Reading the mutations of a nanobody against a DUF503 protein

The target is a DUF503 domain-containing protein from Actinomycetota.

Target sequence: MYTATAVFDLLLPGDSRSLKAKRSYVRPIVAALRRFDVSAAEVGALDLHGRAEIGVAVVAAEAAHAGEVLDSCERLMAGRPEVELLSVRRRWYGDDD

Starting nanobody, numbered sequentially along its chain: EVQLVESGGGLVQPGGSLRLSCAASGFDFKYAYMSWVRQAPGKGLEWVATIGSRGIIIDYVDSVKGRFTISRDNAKKSLYLQMNSLRAEDTAVYYCAKGKLHSRRFEYRGQGTLVTVSS

Predicted complex (target, then binder):
């Protein structure tokens, strides 16, 4: 069994000047990511109006399959015109030594 | 802190080629999305190309597709732009920048390198 995670570091639009405005950008993103059968949530920069860190996690029988799911998530994030994708940090977890 | 140093600009004739380089430091380059942007004389900044952290997701402005190639070397913390079939309208200061820049916010960019395409 393999578990893989990704954190997407986002710069939000300049009109994101309150936590309410931020939620209007973040909630549709999290919902769209969940369509890939991943766990998705905002995981960092929670107190910042202009930034968001969105995390996803997936389990698969094969590492290649987990990688393909994360690639789909990344393509979704890279294609959104309303936010700037600054970085993507991936981690991998196996259950064998 | 983020530091980006562009090089490789110069004077070239129409139809010619140049390769731009960008040396990066002060951040974890291998995780970052990187872009090239340009500013023509008297005009605003224009996004040119973006490359994802793994070098798989790549996108270009329509006016340079087929002529420009963005690439990266994560071991050398370097970003590149191969520019072929250059035209007069490609004359600009070229900047490398952190991020994919859909929002036109260029907060993390270098000093730029001048490309002049002229007879």
């Amino acid at each position: 069994m393999y578990t893989a995670t990704a954190v997407f570091d986002l710069l939000l639009p300049g009109d994101s000047r309150s936590l309410k405005a931020k939620r209007s950008y973040v909630r549709p993103i999290v919902a769209a990511l969940r369509r890939f059968d991943v766990s998705a949530a905002e995981v960092g920069a929670l107190d910042l109006h202009g930034r968001a860190e969105i995390g996803v996690a997936v389990v698969a029988a094969e590492a290649a399959h987990a990688g393909e799911v994360l690639d789909s998530c990344e393509r979704l994030m890279a294609g959104r015109p309303e936010v700037e994708l600054l970085s993507v940090r991936r981690r991998w977890y196996g259950d064998d030594d | 802190e983020v530091q980006l140093v562009e090089s490789g600009g110069g004077l070239v004739q129409p139809g010619g080629s140049l390769r731009l380089s960008c040396a990066a430091s002060g951040f974890d380059f291998k995780y970052a999305y990187m872009s090239w942007v340009r500013q023509a004389p008297g005009k605003g900044l224009e996004w040119v190309a973006t490359i994802g952290s793994r070098g798989i997701i790549i996108d270009y402005v329509d006016s340079v597709k087929g002529r420009f190639t963005i690439s990266r070397d994560n071991a050398k913390k370097s970003l590149y732009l191969q520019m072929n079939s250059l035209r007069a309208e490609d004359t600009a200061v070229y900047y490398c920048a952190k991020g994919k820049l859909h929002s036109r916010r260029f907060e993390y960019r270098g000093q730029g390198t001048l490309v002049t395409v002229s007879s």

All structures and outcomes here are computed predictions, not laboratory measurements.

Problem: What happens with valine in place of Tyr33, in the binder's CDR1?

Solution: The modelled interaction gets weaker. Tyr33 hydrogen-bonds to target Glu74 and rests against Glu74, Ala78, Leu85 and Val88, spanning a helix and a strand. The variant has no reliable placement, perhaps because valine cannot reach across. The starting design remains the parent sequence.

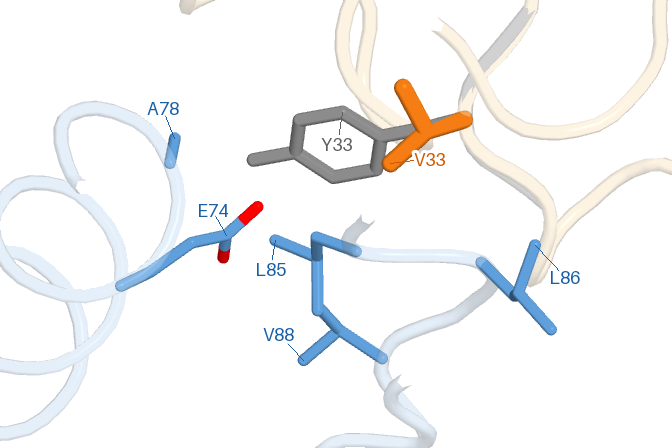
Valine (orange) in place of Tyr33 (gray), overlaid on the parent's pose, with target Glu74, Ala78 and Leu85 in blue. Dashes in these pictures mark polar contacts in a single prediction; the description keeps to bonds found in a majority of the models.

Problem: How does CDR1 fare with arginine in place of Asp28 and leucine in place of Tyr33?

Solution: The pair is computed to be unfavorable, and its position is uncertain. Asp28 forms a salt bridge with target Arg89, which arginine would likely repel, while leucine lacks tyrosine's hydroxyl. Either mutation could be responsible.

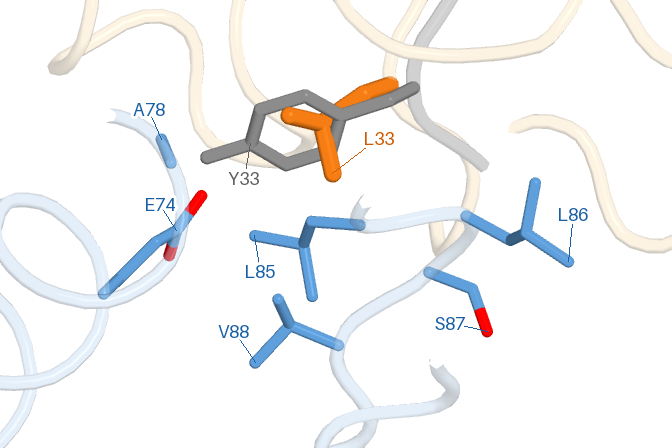
Leucine in place of Tyr33, with target Glu74, Leu85 and Val88.

Problem: What about valine in place of Tyr33, tyrosine in place of Arg54 in CDR2, and leucine in place of Ser103 in CDR3?

Solution: This variant comes out ahead in the prediction and becomes the parent sequence. Arg54 makes a salt bridge with target Asp71 but sits near the target's positive Arg90. Neutral Tyr54 instead lies against target Val88 and Arg90 and hydrogen-bonds to their backbone, plausibly relieving repulsion.

Val33 gives up the helix but keeps the backbone hydrogen bond to target Leu86, while binder Ile56 now meets the helix at Asp71 and Arg75. Leu103 trades serine's hydrogen bonds with target Glu84 for contact with Val83. No mutation can be credited alone.

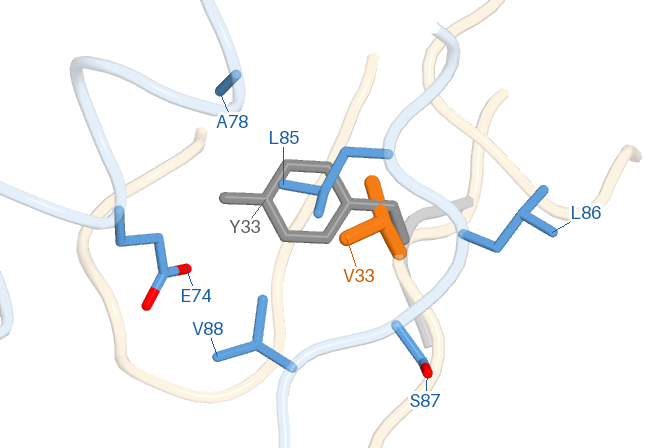
Valine in place of Tyr33, with target Glu74, Leu85 and Leu86.

Problem: What follows from arginine in place of Tyr31 in CDR1 and phenylalanine in place of Ile56 in CDR2?

Solution: The modelled interaction gets much weaker, with no dependable arrangement. Tyr31 pairs its backbone with target Val88 and leans on Val88 and Arg89, so arginine may bring like charges together. Phenylalanine may crowd target Asp71 and Arg75, where Ile56 fits.

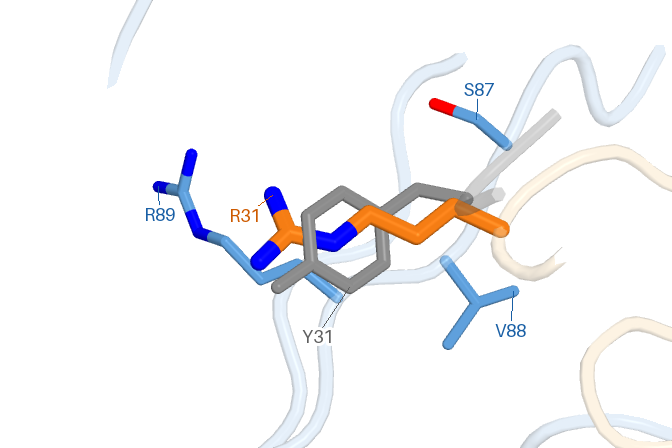
Arginine in place of Tyr31, with target Ser87, Val88 and Arg89.

Problem: What does leucine in place of Tyr54 do?

Solution: It is computed to be strongly unfavorable, and the binder cannot be placed with confidence. Leucine is hydrophobic but cannot reproduce tyrosine's hydrogen bonds to the backbone of target Val88 and Arg90. The hydroxyl, the flat ring or both appear to matter.

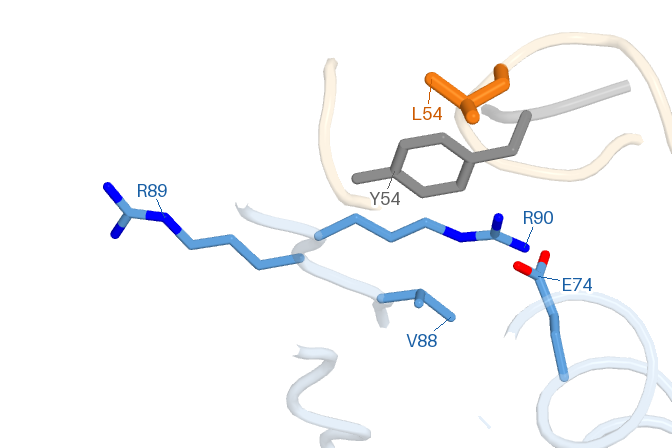
Leucine in place of Tyr54, overlaid on the parent's pose, with target Val88 and Arg90.

Problem: How about aspartate in place of Tyr31, threonine in place of Tyr54 and, in CDR3, arginine in place of His102?

Solution: The variant falls far behind in the prediction, its geometry unresolved. It removes the rings lying along target Val88 to Arg90, plus a histidine that touches target Pro81 and hydrogen-bonds to the Arg80 backbone. Losing Tyr54 may be enough, although the effects are not separated.

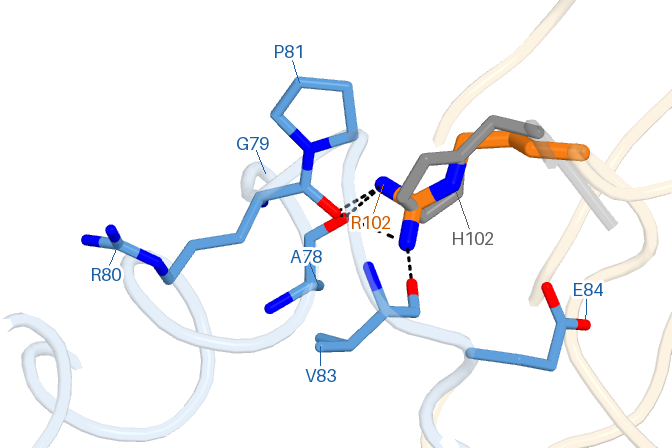
Arginine in place of His102, with target Arg80, Pro81 and Glu84.

Problem: What comes of proline in place of Ser53 in CDR2 and histidine in place of Leu103?

Solution: The modelled interaction gets stronger, and both mutations are carried forward. Ser53 has no consistent contact, whereas Pro53 rests on target Val88. His103 loses leucine's contact with target Val83 and finds no steady partner in this variant. Proline may add nonpolar contact and stiffen the loop, but it is not tested alone.

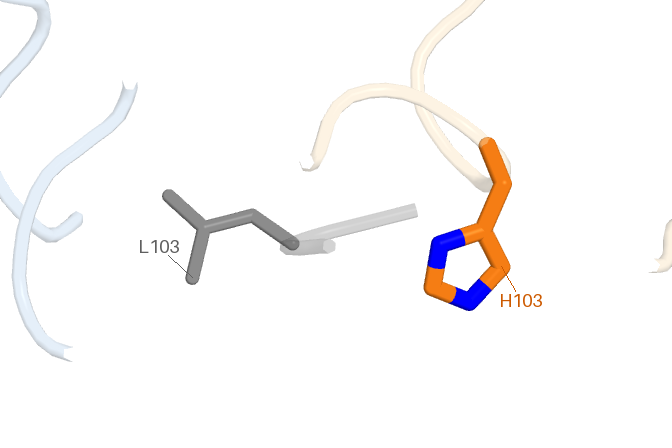
Histidine in place of Leu103, with the parent overlaid on the variant's pose and no target residue near enough to draw.

Problem: What is the effect of valine in place of Ile56?

Solution: The mutation is computed to be favorable and joins the parent sequence. Val56 touches the same target residues as isoleucine, Asp71, Glu74 and Arg75, while binder Ile57 loses contact with Arg75. These contacts do not explain the gain.

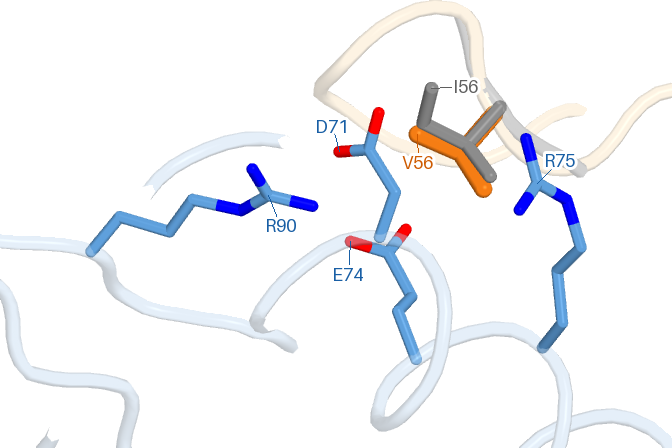
Valine in place of Ile56, with target Asp71, Glu74 and Arg75.

Problem: What happens with isoleucine in place of Pro53 and, in CDR3, arginine in place of Lys100 and threonine in place of Arg105?

Solution: The prediction puts this variant far behind, without a trustworthy placement. Isoleucine may disturb proline's fit on target Val88, and arginine may not reproduce lysine's hydrogen bond to the backbone of target Ala78. Arg105 only grazes target Leu11 and Gly14, so its part is unclear.

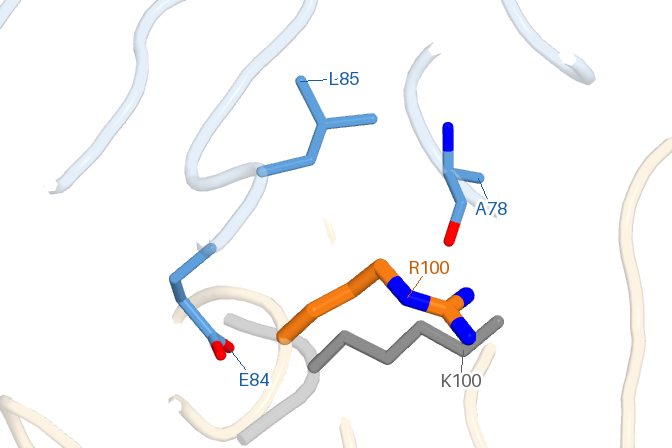
Arginine in place of Lys100, overlaid on the parent's pose, with target Ala78, Glu84 and Leu85.

Problem: How does CDR2 respond to methionine in place of Pro53 and valine in place of Ile57?

Solution: A much weaker modelled interaction results, and the docking is uncertain. Flexible methionine replaces a compact ring beside target Val88, and valine shortens a side chain resting on target Glu74 and Ala78. Both are nonpolar, suggesting that shape matters too.

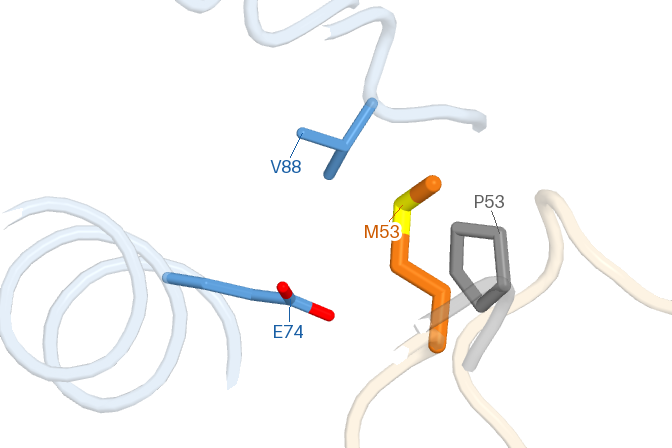
Methionine in place of Pro53, with target Glu74 and Val88.

Problem: What about aspartate in place of Tyr54 with phenylalanine in place of Arg105?

Solution: Together they are computed to be highly unfavorable, and no convincing complex emerges. Aspartate might seem a partner for target Arg90, but it probably lacks the reach and surface that tyrosine offers this strand. Phenylalanine's share is unknown.

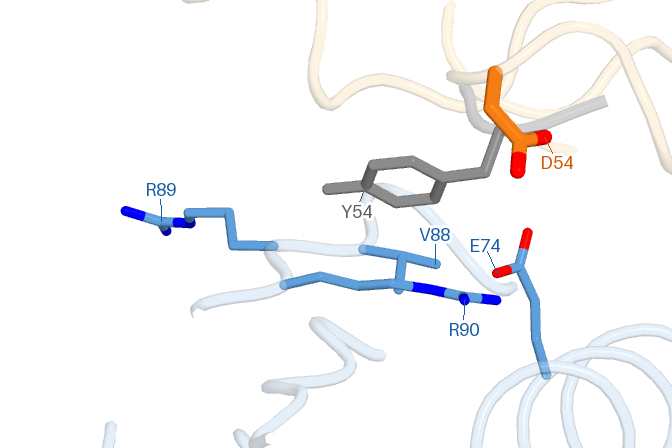
Aspartate in place of Tyr54, overlaid on the parent's pose, with target Glu74, Val88 and Arg90.

Problem: What results from lysine in place of Tyr54 and tyrosine in place of Arg105?

Solution: This variant comes out far behind in the prediction, with no settled orientation. Lysine removes the ring and returns positive charge near target Arg90. That is a plausible cause, though the mutation at binder position 105 may contribute.

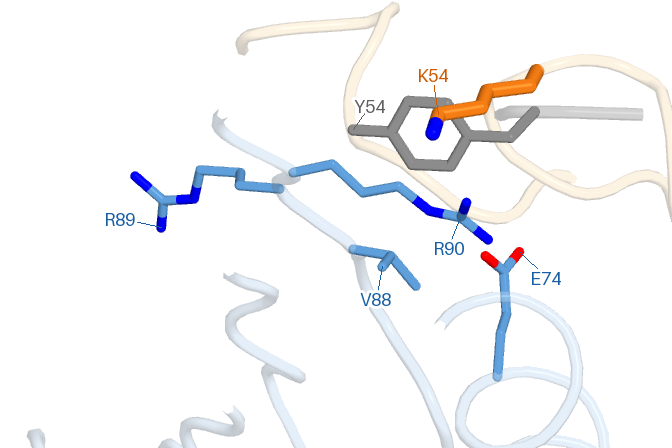
Lysine in place of Tyr54, overlaid on the parent's pose, with target Val88, Arg89 and Arg90.

Problem: How does tyrosine in place of Val33 fare in the current parent sequence?

Solution: The modelled interaction gets weaker, so valine stays. Tyrosine regains its hydrogen bond to target Glu74, but binder Pro53 loses target Val88, and binder Ile57 exchanges target Glu74 for Arg75. The backbone bond of binder Lys100 shifts from target Glu84 to Leu85. Tyrosine is favored over valine in the starting design, so the preferred size seems to depend on the surrounding loops.

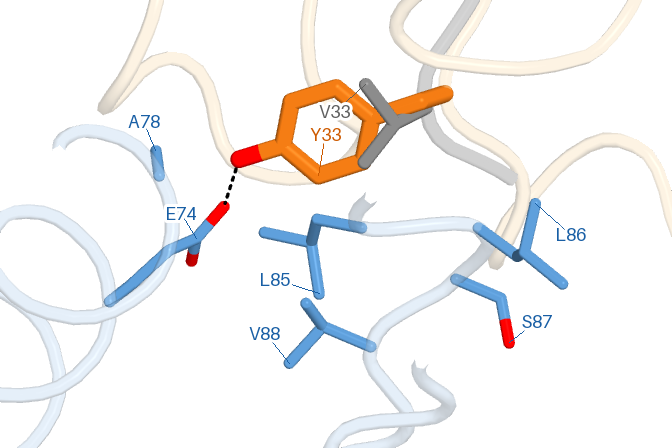
Tyrosine in place of Val33, with target Glu74, Leu85 and Leu86.

Problem: What does glutamine in place of Gly99, in CDR3, do?

Solution: It is computed to be very unfavorable, leaving the binder's position in doubt. Gly99 just brushes target Glu84, Leu85 and Leu86. There may be no room for a side chain, or the loop may need glycine's backbone freedom.

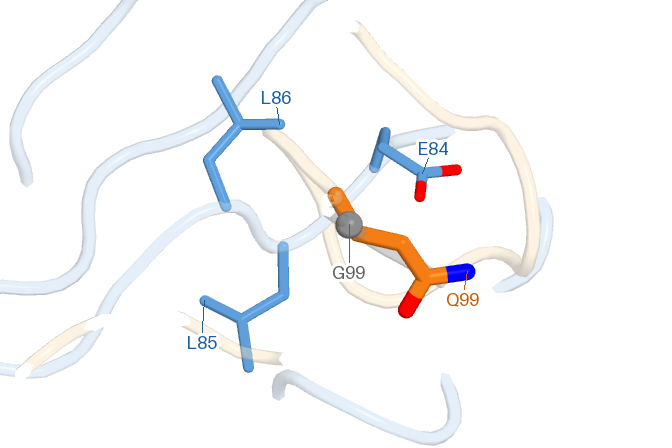
Glutamine in place of Gly99, overlaid on the parent's pose, with target Glu84, Leu85 and Leu86.

Problem: What happens with tryptophan in place of both Pro53 and Arg105?

Solution: The modelled interaction becomes far weaker, and no reliable fit is found. Tryptophan may be too bulky for proline's spot against target Val88. However, every replacement of Pro53 comes with other mutations, so this remains an inference.

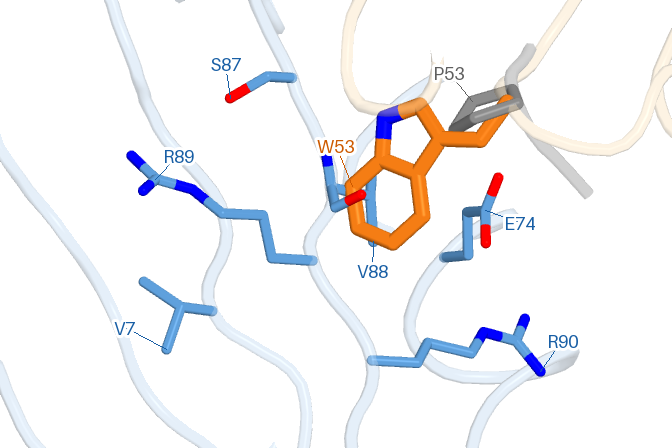
Tryptophan in place of Pro53, overlaid on the parent's pose, with target Glu74, Val88 and Arg90.

Problem: How about serine in place of Tyr54, tyrosine in place of Ile57 and, in CDR3, histidine in place of Leu101?

Solution: In the prediction, this combination lands far behind. Ser54 only skims target Glu74 and Arg90, without tyrosine's hydrogen bonds. Tyr57 keeps target Ala78, but it and binder Val56 both lose target Glu74. His101 lacks leucine's backbone hydrogen bond to target Glu84. Contacts thus thin along both helix and strand.

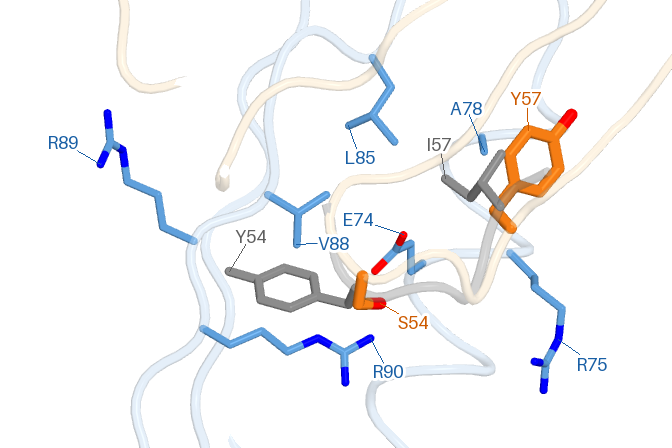
Serine in place of Tyr54 and tyrosine in place of Ile57, with target Glu74, Ala78 and Arg90.

Problem: What follows from asparagine in place of His102 and histidine in place of Arg105?

Solution: The prediction is about level, and the parent sequence stays. Asn102 hydrogen-bonds to the backbone of target Arg80 and Val83 but gives up Pro81 and Glu84. His105 settles against target Leu11 and Glu84, and binder Ile57 regains target Arg75. Gains and losses may cancel.

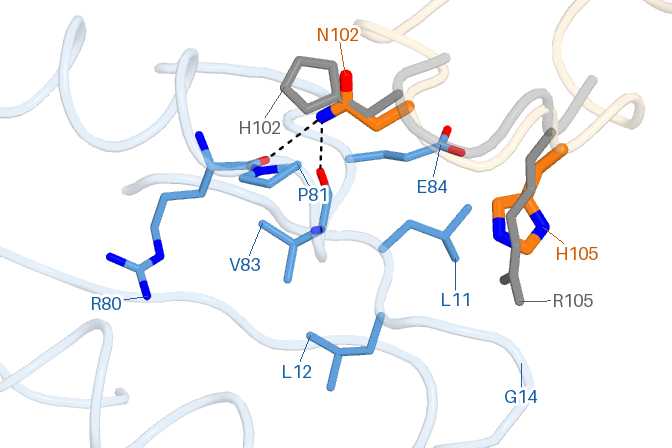
Asparagine in place of His102 and histidine in place of Arg105, with target Leu11, Arg80, Val83 and Glu84.

Problem: What comes of leucine in place of both His102 and His103?

Solution: The modelled interaction gets stronger, and both mutations are kept. In the parent, His103 by now touches the target too, and the histidines hydrogen-bond to its backbone from Arg80 to Val83. Both leucines instead bond through their own backbones to target Glu84, and Leu103 nestles against target Leu11, Leu12, Pro13 and Glu84. Covering this largely nonpolar patch may explain the gain. The earlier Leu103 touches only target Val83, so its setting probably matters.

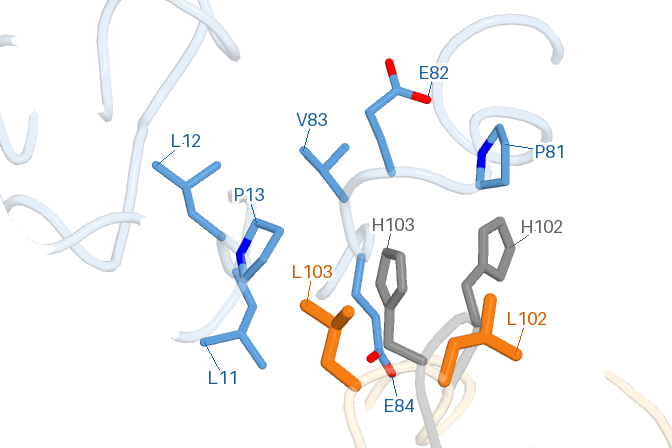
Leucine in place of His102 and His103, with target Leu11, Pro13, Pro81 and Glu84.

This variant is the best overall and comes out far ahead of the starting design in the prediction: EVQLVESGGGLVQPGGSLRLSCAASGFDFKYAVMSWVRQAPGKGLEWVATIGPYGVIIDYVDSVKGRFTISRDNAKKSLYLQMNSLRAEDTAVYYCAKGKLLLRRFEYRGQGTLVTVSS

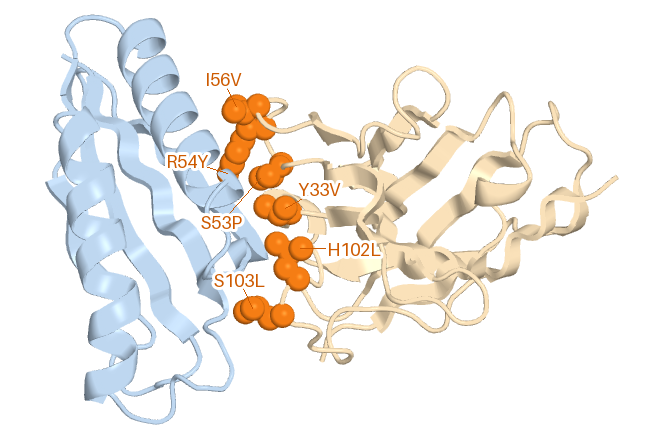
The final complex, with the target pale blue, the binder pale orange and side chains that differ from the start as orange spheres.

The predictions favor a binder that follows the target strand from Glu84 to Arg90. Binder Tyr31 and Val33 pair their backbones with target Val88 and Leu86, and the backbone of binder residues 100 to 103 hydrogen-bonds to target Glu84. Tyrosine at binder position 54 and glycine at 99 have the clearest support, since replacing either alone is very costly.

Around that core, the predictions favor modest nonpolar side chains on the binder: Pro53 against target Val88, Val56 and Ile57 along the helix, and Leu102 with Leu103, the latter reaching target Leu11 to Pro13. Valine is preferred at position 33 only once its surroundings have changed. At the edge, binder Asp28 supplies a negative partner for target Arg89.

The modelled results argue against losing the ring and hydroxyl at binder position 54 or filling the space at 99. More tentatively, they discourage large side chains at 53 and positive charge facing target Arg89 and Arg90.